A binder at this site has to satisfy the backbone hydrogen-bonding groups of a strand while accommodating a mix of charged, polar and nonpolar side chains on that strand and the nearby helices. The target is a DUF4230 domain-containing protein from Clostridium, possibly just one domain of it.

Target sequence: MISYLDIYNDITILNEETLVNEVKRVNKLIPLEVELSQNILIDKSFWDLEVFKKCKTITFFANCSYSVDFSNITTTDIMLDNSSKHITISILPPEVFSINIDETKTKYSEPELGLLRFGDIQLSSEEFGDLRTKLYDEFKLKMTNESLQDQAISNTKSLLENIIYNLIGEKYTIDVNVTL

Starting minibinder, 72 residues: QELREETYDENGYRVTQVTNAQGQPVSLLITDLDDPDDRTRLRPRGEGYPPETYRISREDGELKIKAEPIPQ

Computed backbone of the complex, before any changes:
Amino acid sequence: MISYLDIYNDITILNEETLVNEVKRVNKLIPLEVELSQNILIDKSFWDLEVFKKCKTITFFANCSYSVDFSNITTTDIMLDNSSKHITISILPPEVFSINIDETKTKYSEPELGLLRFGDIQLSSEEFGDLRTKLYDEFKLKMTNESLQDQAISNTKSLLENIIYNLIGEKYTIDVNVTL
Amino acid sequence: QELREETYDENGYRVTQVTNAQGQPVSLLITDLDDPDDRTRLRPRGEGYPPETYRISREDGELKIKAEPIPQ
């Protein structure tokens, strides 16, 4: 069996349309998962004074992930150079896919005047809701860290290079360009 | 096979890297030595992920992570 590339008469060239279809089939990647922490300072403006006497800070931990979505990619997002074996793919920035607070890892500091456990902290349902919203927003803000974003993009590049190699049997260099 | 763990300090961070038998990283835990409850753990995704080394630094008080490919 002569491979498709061994038969040359201008009939077989990797093109942008074929490449776009294969990248679109990837659909969505989760290129990076991270565990992050967030300290919350307990003070009078946020907490009841009795809570302030019991601990100074609470440290929360979350399992977070990024996603990159290829389902809407078009030929305008891909530049293919077969002579240099180079592909440039333009994407939107990696998005927050999930933020899952792991309450089993939550740590409580002890106030200087009292050694108390977190079971003594009393919050209303409204206060818990406000805390969860604040925590989510704070973790989301931490996920904007440039190095974490760059790592998610680098992982996306590496995954796509492997996917393309598996599809066409040739190594291409893929640059991922982030647009806004 | 067997996972291998290495811990070292770099630029005010404690870094714990776990690799598989093929030398591929499967976990990178970065702990701030000035605030040990402040940590970041990276978990690579996807089989066939290229081997990388990681350089950890602090710039303007912020964690910086630079991944560099291991030459093949």

All structures here are computer models, and all outcomes are predicted from them rather than measured. Each round mutates the current lead, the best binder so far.

## Round 1

What happens with the loop mutations R45Y and G48Y plus E52D in strand 5?

Prediction: Computed binding goes down. R45 originally forms a salt bridge with target E33, the G48 backbone hydrogen-bonds to target N162, and E52 is peripheral. The variant cannot be placed reliably. Lost charge pairing or glycine flexibility could matter, but neither is isolated.

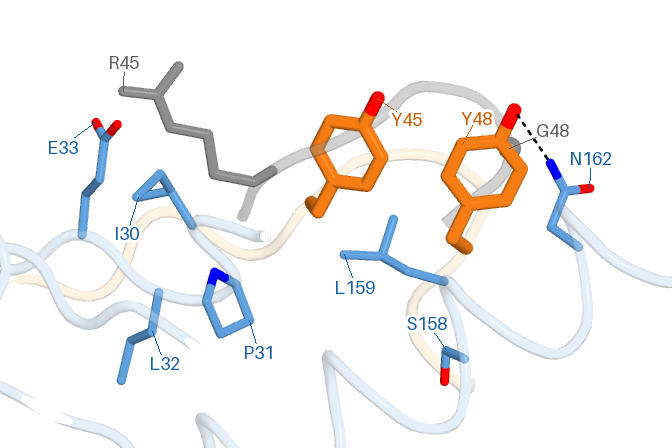
R45Y and G48Y near target P31, E33 and N162, with old side chains gray, new ones orange and target residues blue. Here and below, any dashes link polar atoms that lie close in one sampled model; a bond that most other predictions lack is treated as absent in the text.

## Round 2

How does L42Y in strand 4 fare alongside E62T and K64N in strand 6?

Prediction: The variant ranks far lower, and its placement is uncertain. In the lead, L42 rests against target L32, E62 grazes target N145, and K64 pairs with target E146. Burying a hydroxyl or removing that salt bridge may contribute.

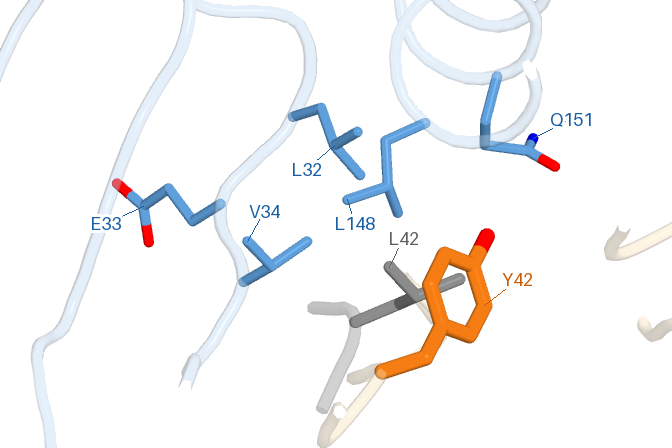
L42Y near target L32, V34, L148 and Q151.

## Round 3

What does L42F do alone?

Prediction: It is predicted to be deleterious. No dependable arrangement emerges to replace leucine's contact with target L32. Phenylalanine is also nonpolar, so the likely difficulty is its wide, rigid ring.

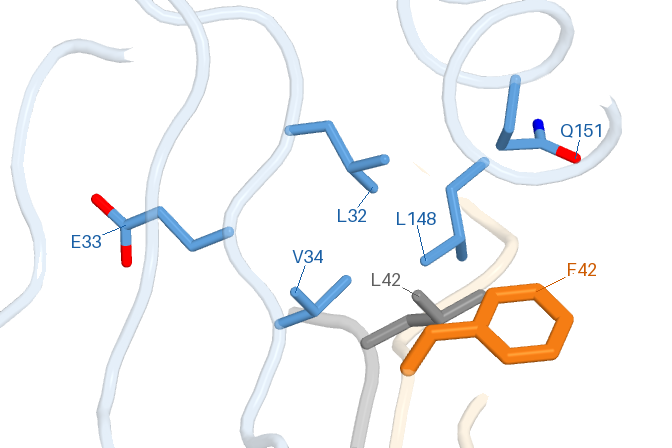
L42F beside target L32, V34, L148 and Q151.

## Round 4

What follows from R45K and P50E in the loop, with I65F in strand 6?

Prediction: Computed binding drops sharply. The original residues meet target E33, S158 and S147, respectively, while the variant's contacts are unresolved. Shortening a cation, replacing a rigid proline and adding bulk are all possible causes.

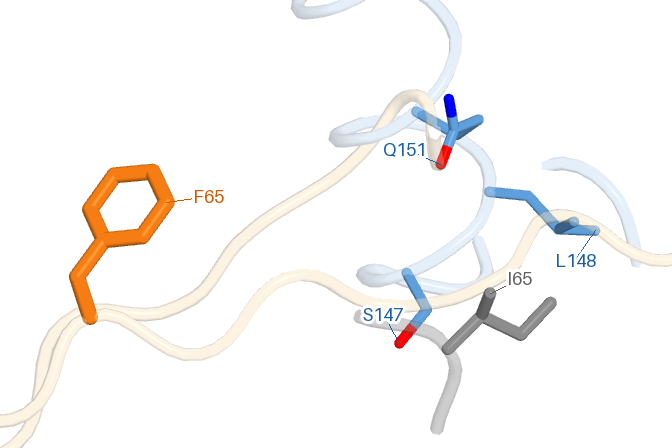
I65F laid onto the earlier design's pose, near target S147, L148 and Q151.

## Round 5

How does L42M affect the interface?

Prediction: Computed binding goes up, and this becomes the current lead. The side chain's packing shifts from target L32 to the helix residues L148 and Q151, although binder Y49 loses its hydrogen bond to target N155. Flexible methionine may fit a space that the aromatic rings cannot.

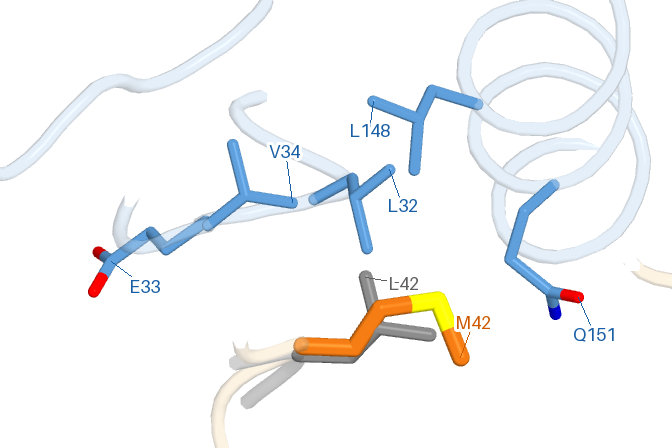
L42M among target L32, V34, L148 and Q151.

## Round 6

What is the effect of R39Q in strand 4?

Prediction: The predicted effect is positive, and Q39 joins M42 in the current lead. Backbone hydrogen bonds with target S37 persist, while packing against target F61 is lost. These contacts do not explain the gain. Reduced repulsion might, since R39 lies near target K105 in the starting model.

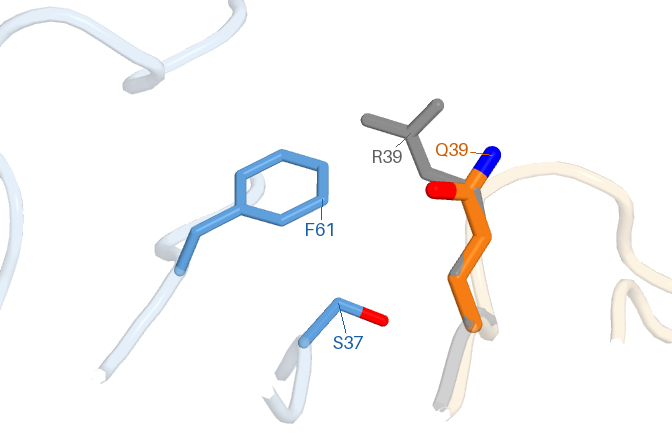
R39Q with target S37 and F61.

## Round 7

Does the loop mutation E47P change anything?

Prediction: It is predicted to be neutral and is not kept. Neither residue holds a lasting contact with the target, which may explain the tolerance. A salt bridge appears between binder K64 and target E146 without evident benefit.

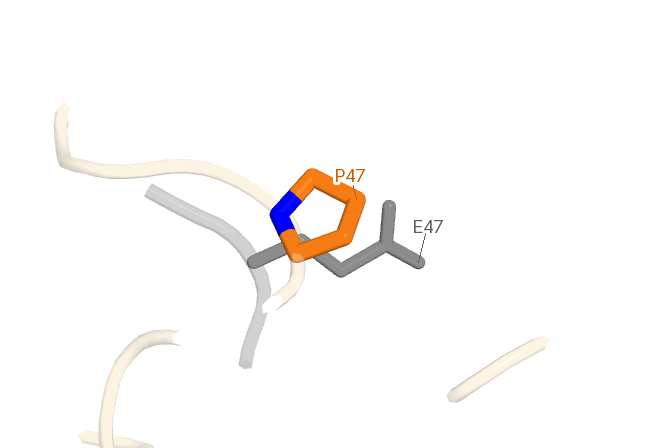
E47P, with no target residue close enough to draw.

## Round 8

What does K64L do in strand 6?

Prediction: The variant is predicted to bind far worse. In the current lead, lysine only brushes target E146 and S147, and leucine brushes S147 alone. A nonpolar group may suit this polar, acidic neighborhood poorly, but such light contacts do not explain so large a loss.

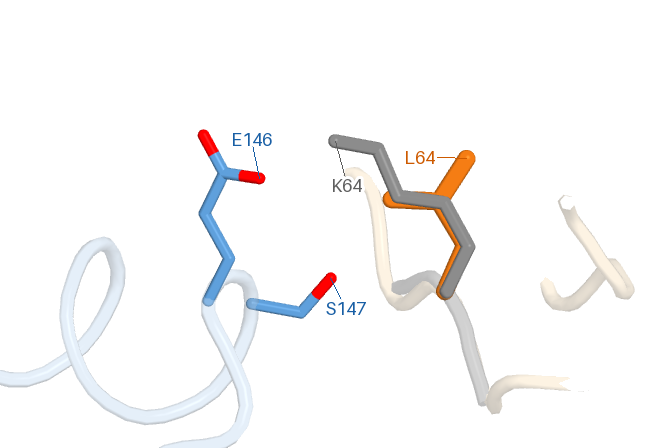
K64L beside target E146 and S147.

## Round 9

How does R41H in strand 4 compare with the lead?

Prediction: It ranks far lower. R41 holds target E35 through backbone pairing, packing and a salt bridge, whereas the variant has no reliable docked position. Histidine, shorter and mostly uncharged, probably cannot maintain the ion pair.

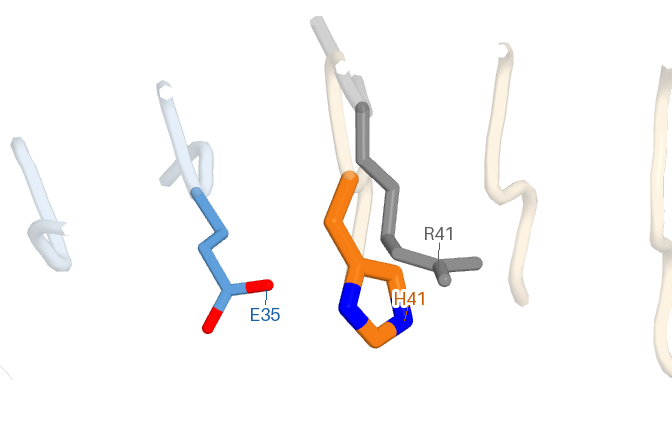
R41H with target E35.

## Round 10

What comes of the loop mutation D35V?

Prediction: The predicted effect is strongly negative. D35 hydrogen-bonds to target N39, and the mutant complex is too uncertain to interpret. Valine's side chain cannot accept a hydrogen bond, a plausible reason for the loss.

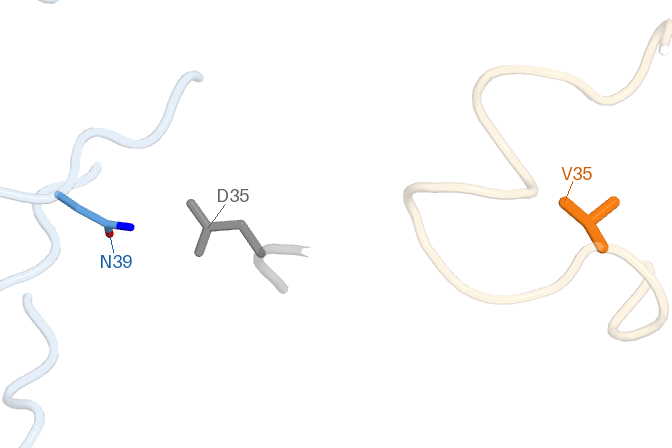
D35V laid onto the earlier design's pose, beside target N39.

## Round 11

What happens with Y49P in the loop after strand 4?

Prediction: Computed binding goes down. Tyrosine packs against and hydrogen-bonds to target S158 and N162, while proline keeps only the S158 packing. A new bond from binder R45 to the target I30 backbone apparently does not offset the reduced contact with the helix.

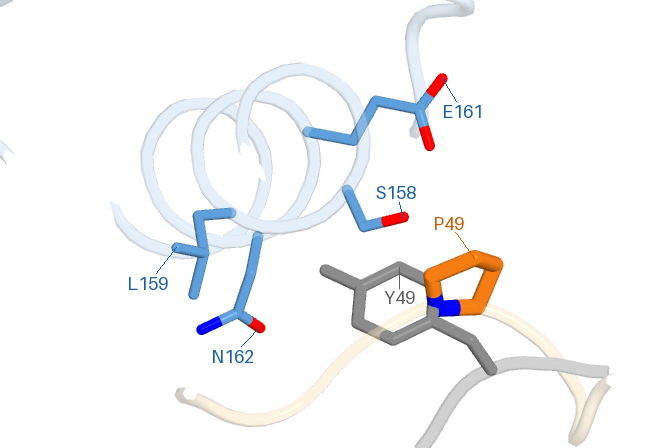
Y49P near target S158, L159 and N162.

## Round 12

How does K64H fare?

Prediction: It ranks lower, even though a hydrogen bond to target S147 replaces lysine's glancing contacts. Both histidine and leucine give up a full positive charge near target E146, suggesting that even a loose electrostatic attraction counts.

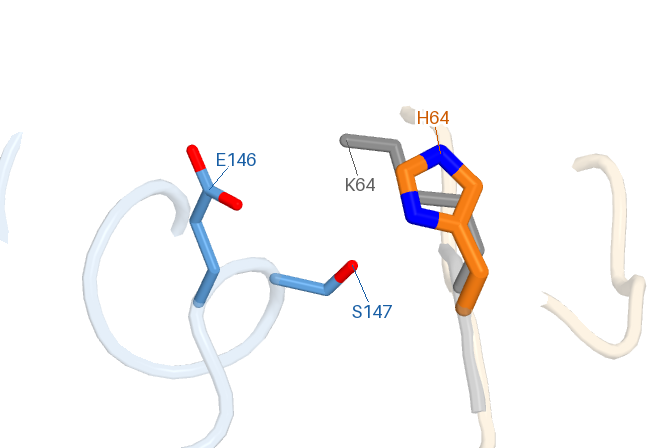
K64H beside target E146 and S147.

## Round 13

What does lengthening a loop side chain through D37E do?

Prediction: Computed binding is about unchanged, and the lead keeps D37. The backbone hydrogen bond to target S37 survives, but packing with target T59 and the salt bridge to target K107 disappear. Those side-chain contacts seem to provide little net benefit.

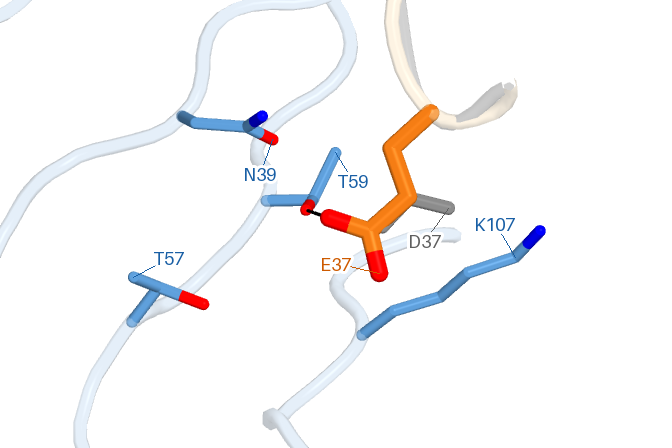
D37E near target N39, T59 and K107.

## Round 14

What about D38S in the same loop?

Prediction: The mutation is predicted to be deleterious. The salt bridge to target K142 becomes a hydrogen bond. A neutral hydroxyl presumably attracts lysine less than a carboxylate does.

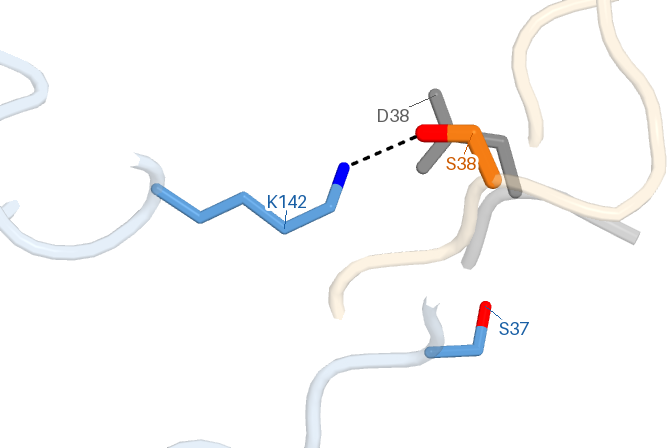
D38S with target S37 and K142.

## Round 15

How does the design respond to D35E?

Prediction: It is predicted to bind worse. Glutamate keeps the charge but loses the hydrogen bond to target N39 and finds no stable partner. Together with D35V, this suggests that the position needs an acceptor at aspartate's reach.

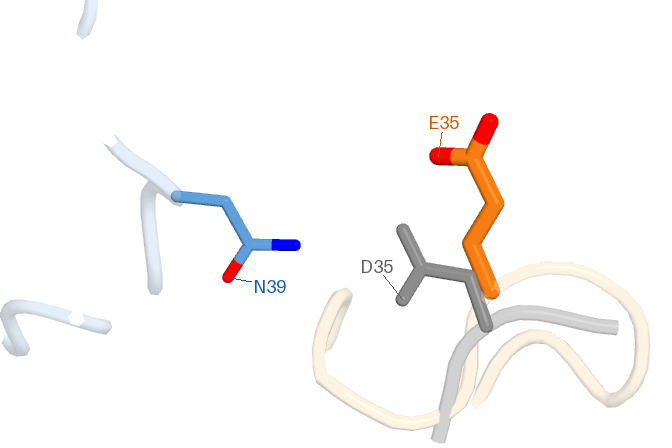
D35E beside target N39.

## Round 16

What results from T40Y in strand 4?

Prediction: Computed binding falls steeply. Threonine sits against target L36, and no trustworthy complex emerges with tyrosine. The large ring may crowd the paired strands apart.

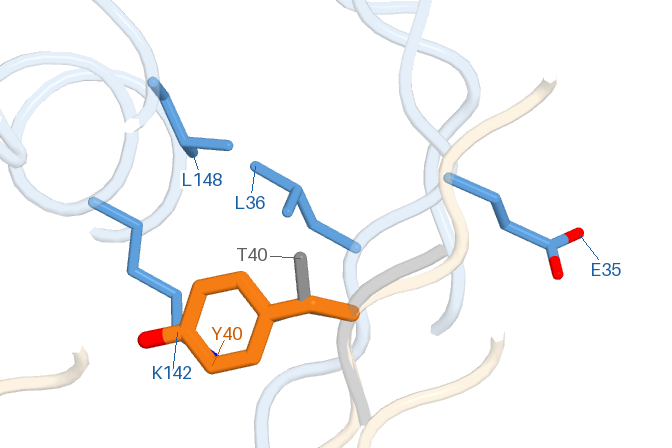
T40Y near target L36, K142 and L148.

## Round 17

How does L63F in strand 6 affect the ranking?

Prediction: It ranks about the same and is not carried forward. F63 retains the backbone bond to target N145 and adds packing with target N145 and L148. Binder P44 also gains a backbone hydrogen bond to target Q151, and binder K64 a salt bridge to target E146. Extra contacts need not improve predicted binding.

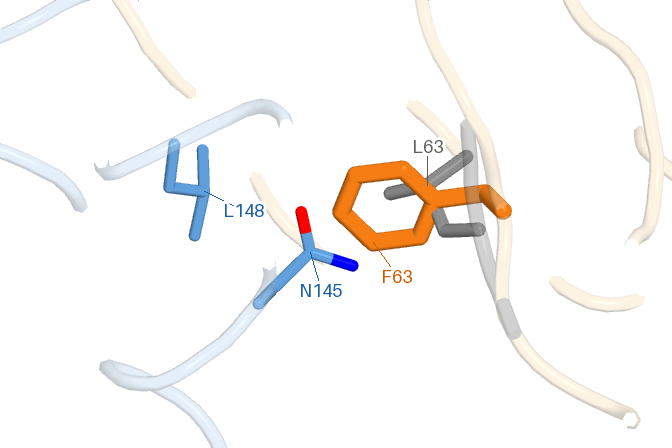
L63F beside target N145 and L148.

## Round 18

What happens when E10Q in strand 1 is combined with D37N and the reversion M42L?

Prediction: The variant is predicted to bind far better and becomes the current lead. Position 10 has no persistent target contact either way. N37 gives up the salt bridge to target K107 but still meets target S37 and T59. M42 in the preceding lead lies against target V34 and Q151, whereas L42 spans target L32, L148 and Q151.

Elsewhere, binder D38 gains a hydrogen bond to target S37, and binder R45 gains backbone pairing and packing with target P31. Longer pairing and fuller packing may explain the improvement, but no single mutation can take the credit.

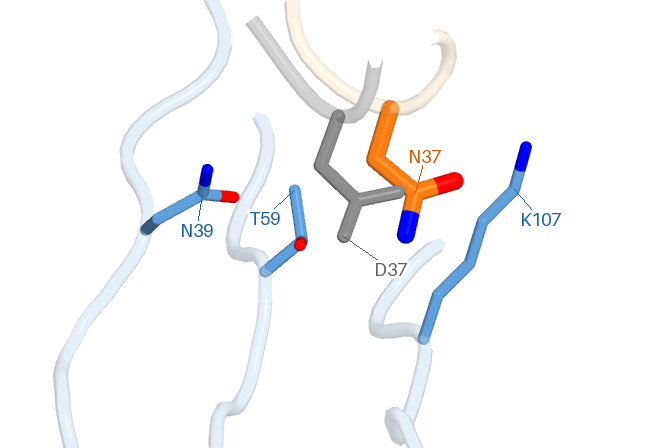
D37N near target N39, T59 and K107.

## The resulting design

The round 18 design is the best overall, with a confidently modelled interface, and ranks far higher than the start. It carries E10Q, D37N and R39Q, with position 42 back at leucine.

Final sequence: QELREETYDQNGYRVTQVTNAQGQPVSLLITDLDDPNDQTRLRPRGEGYPPETYRISREDGELKIKAEPIPQ

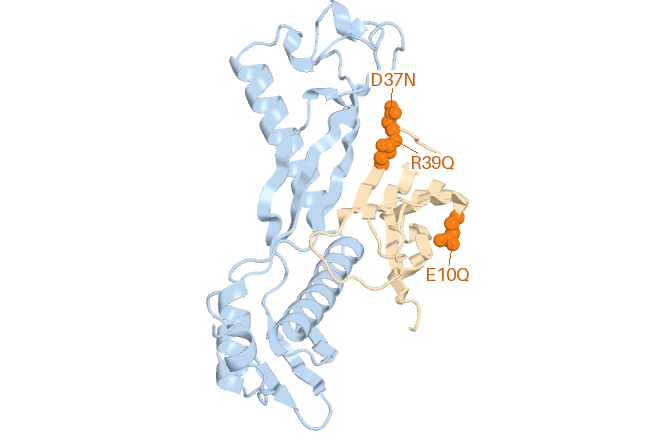
The whole final complex, with the target pale blue, the binder pale orange and side chains that differ from the start as orange spheres.

## What this target wants

The predictions favor a binder whose backbone at positions 39, 41, 43 and 45 pairs with target S37, E35, E33 and P31. Along that stretch they favor glutamine over arginine at 39, compact threonine at 40, arginine at 41 to reach target E35, and leucine or methionine at 42 between the target's strand and helix.

On the flanks, the preferred binder residues are aspartate at 35 for target N39, aspartate at 38 near target S37 and K142, tyrosine at 49 against the helix, and lysine at 64 near target E146. Binder positions 37, 47 and 63 tolerate the replacements tried. The models argue against aromatic rings at 40 or 42, a longer or nonpolar side chain at 35, proline at 49, and removing the charge at 38, 41 or 64.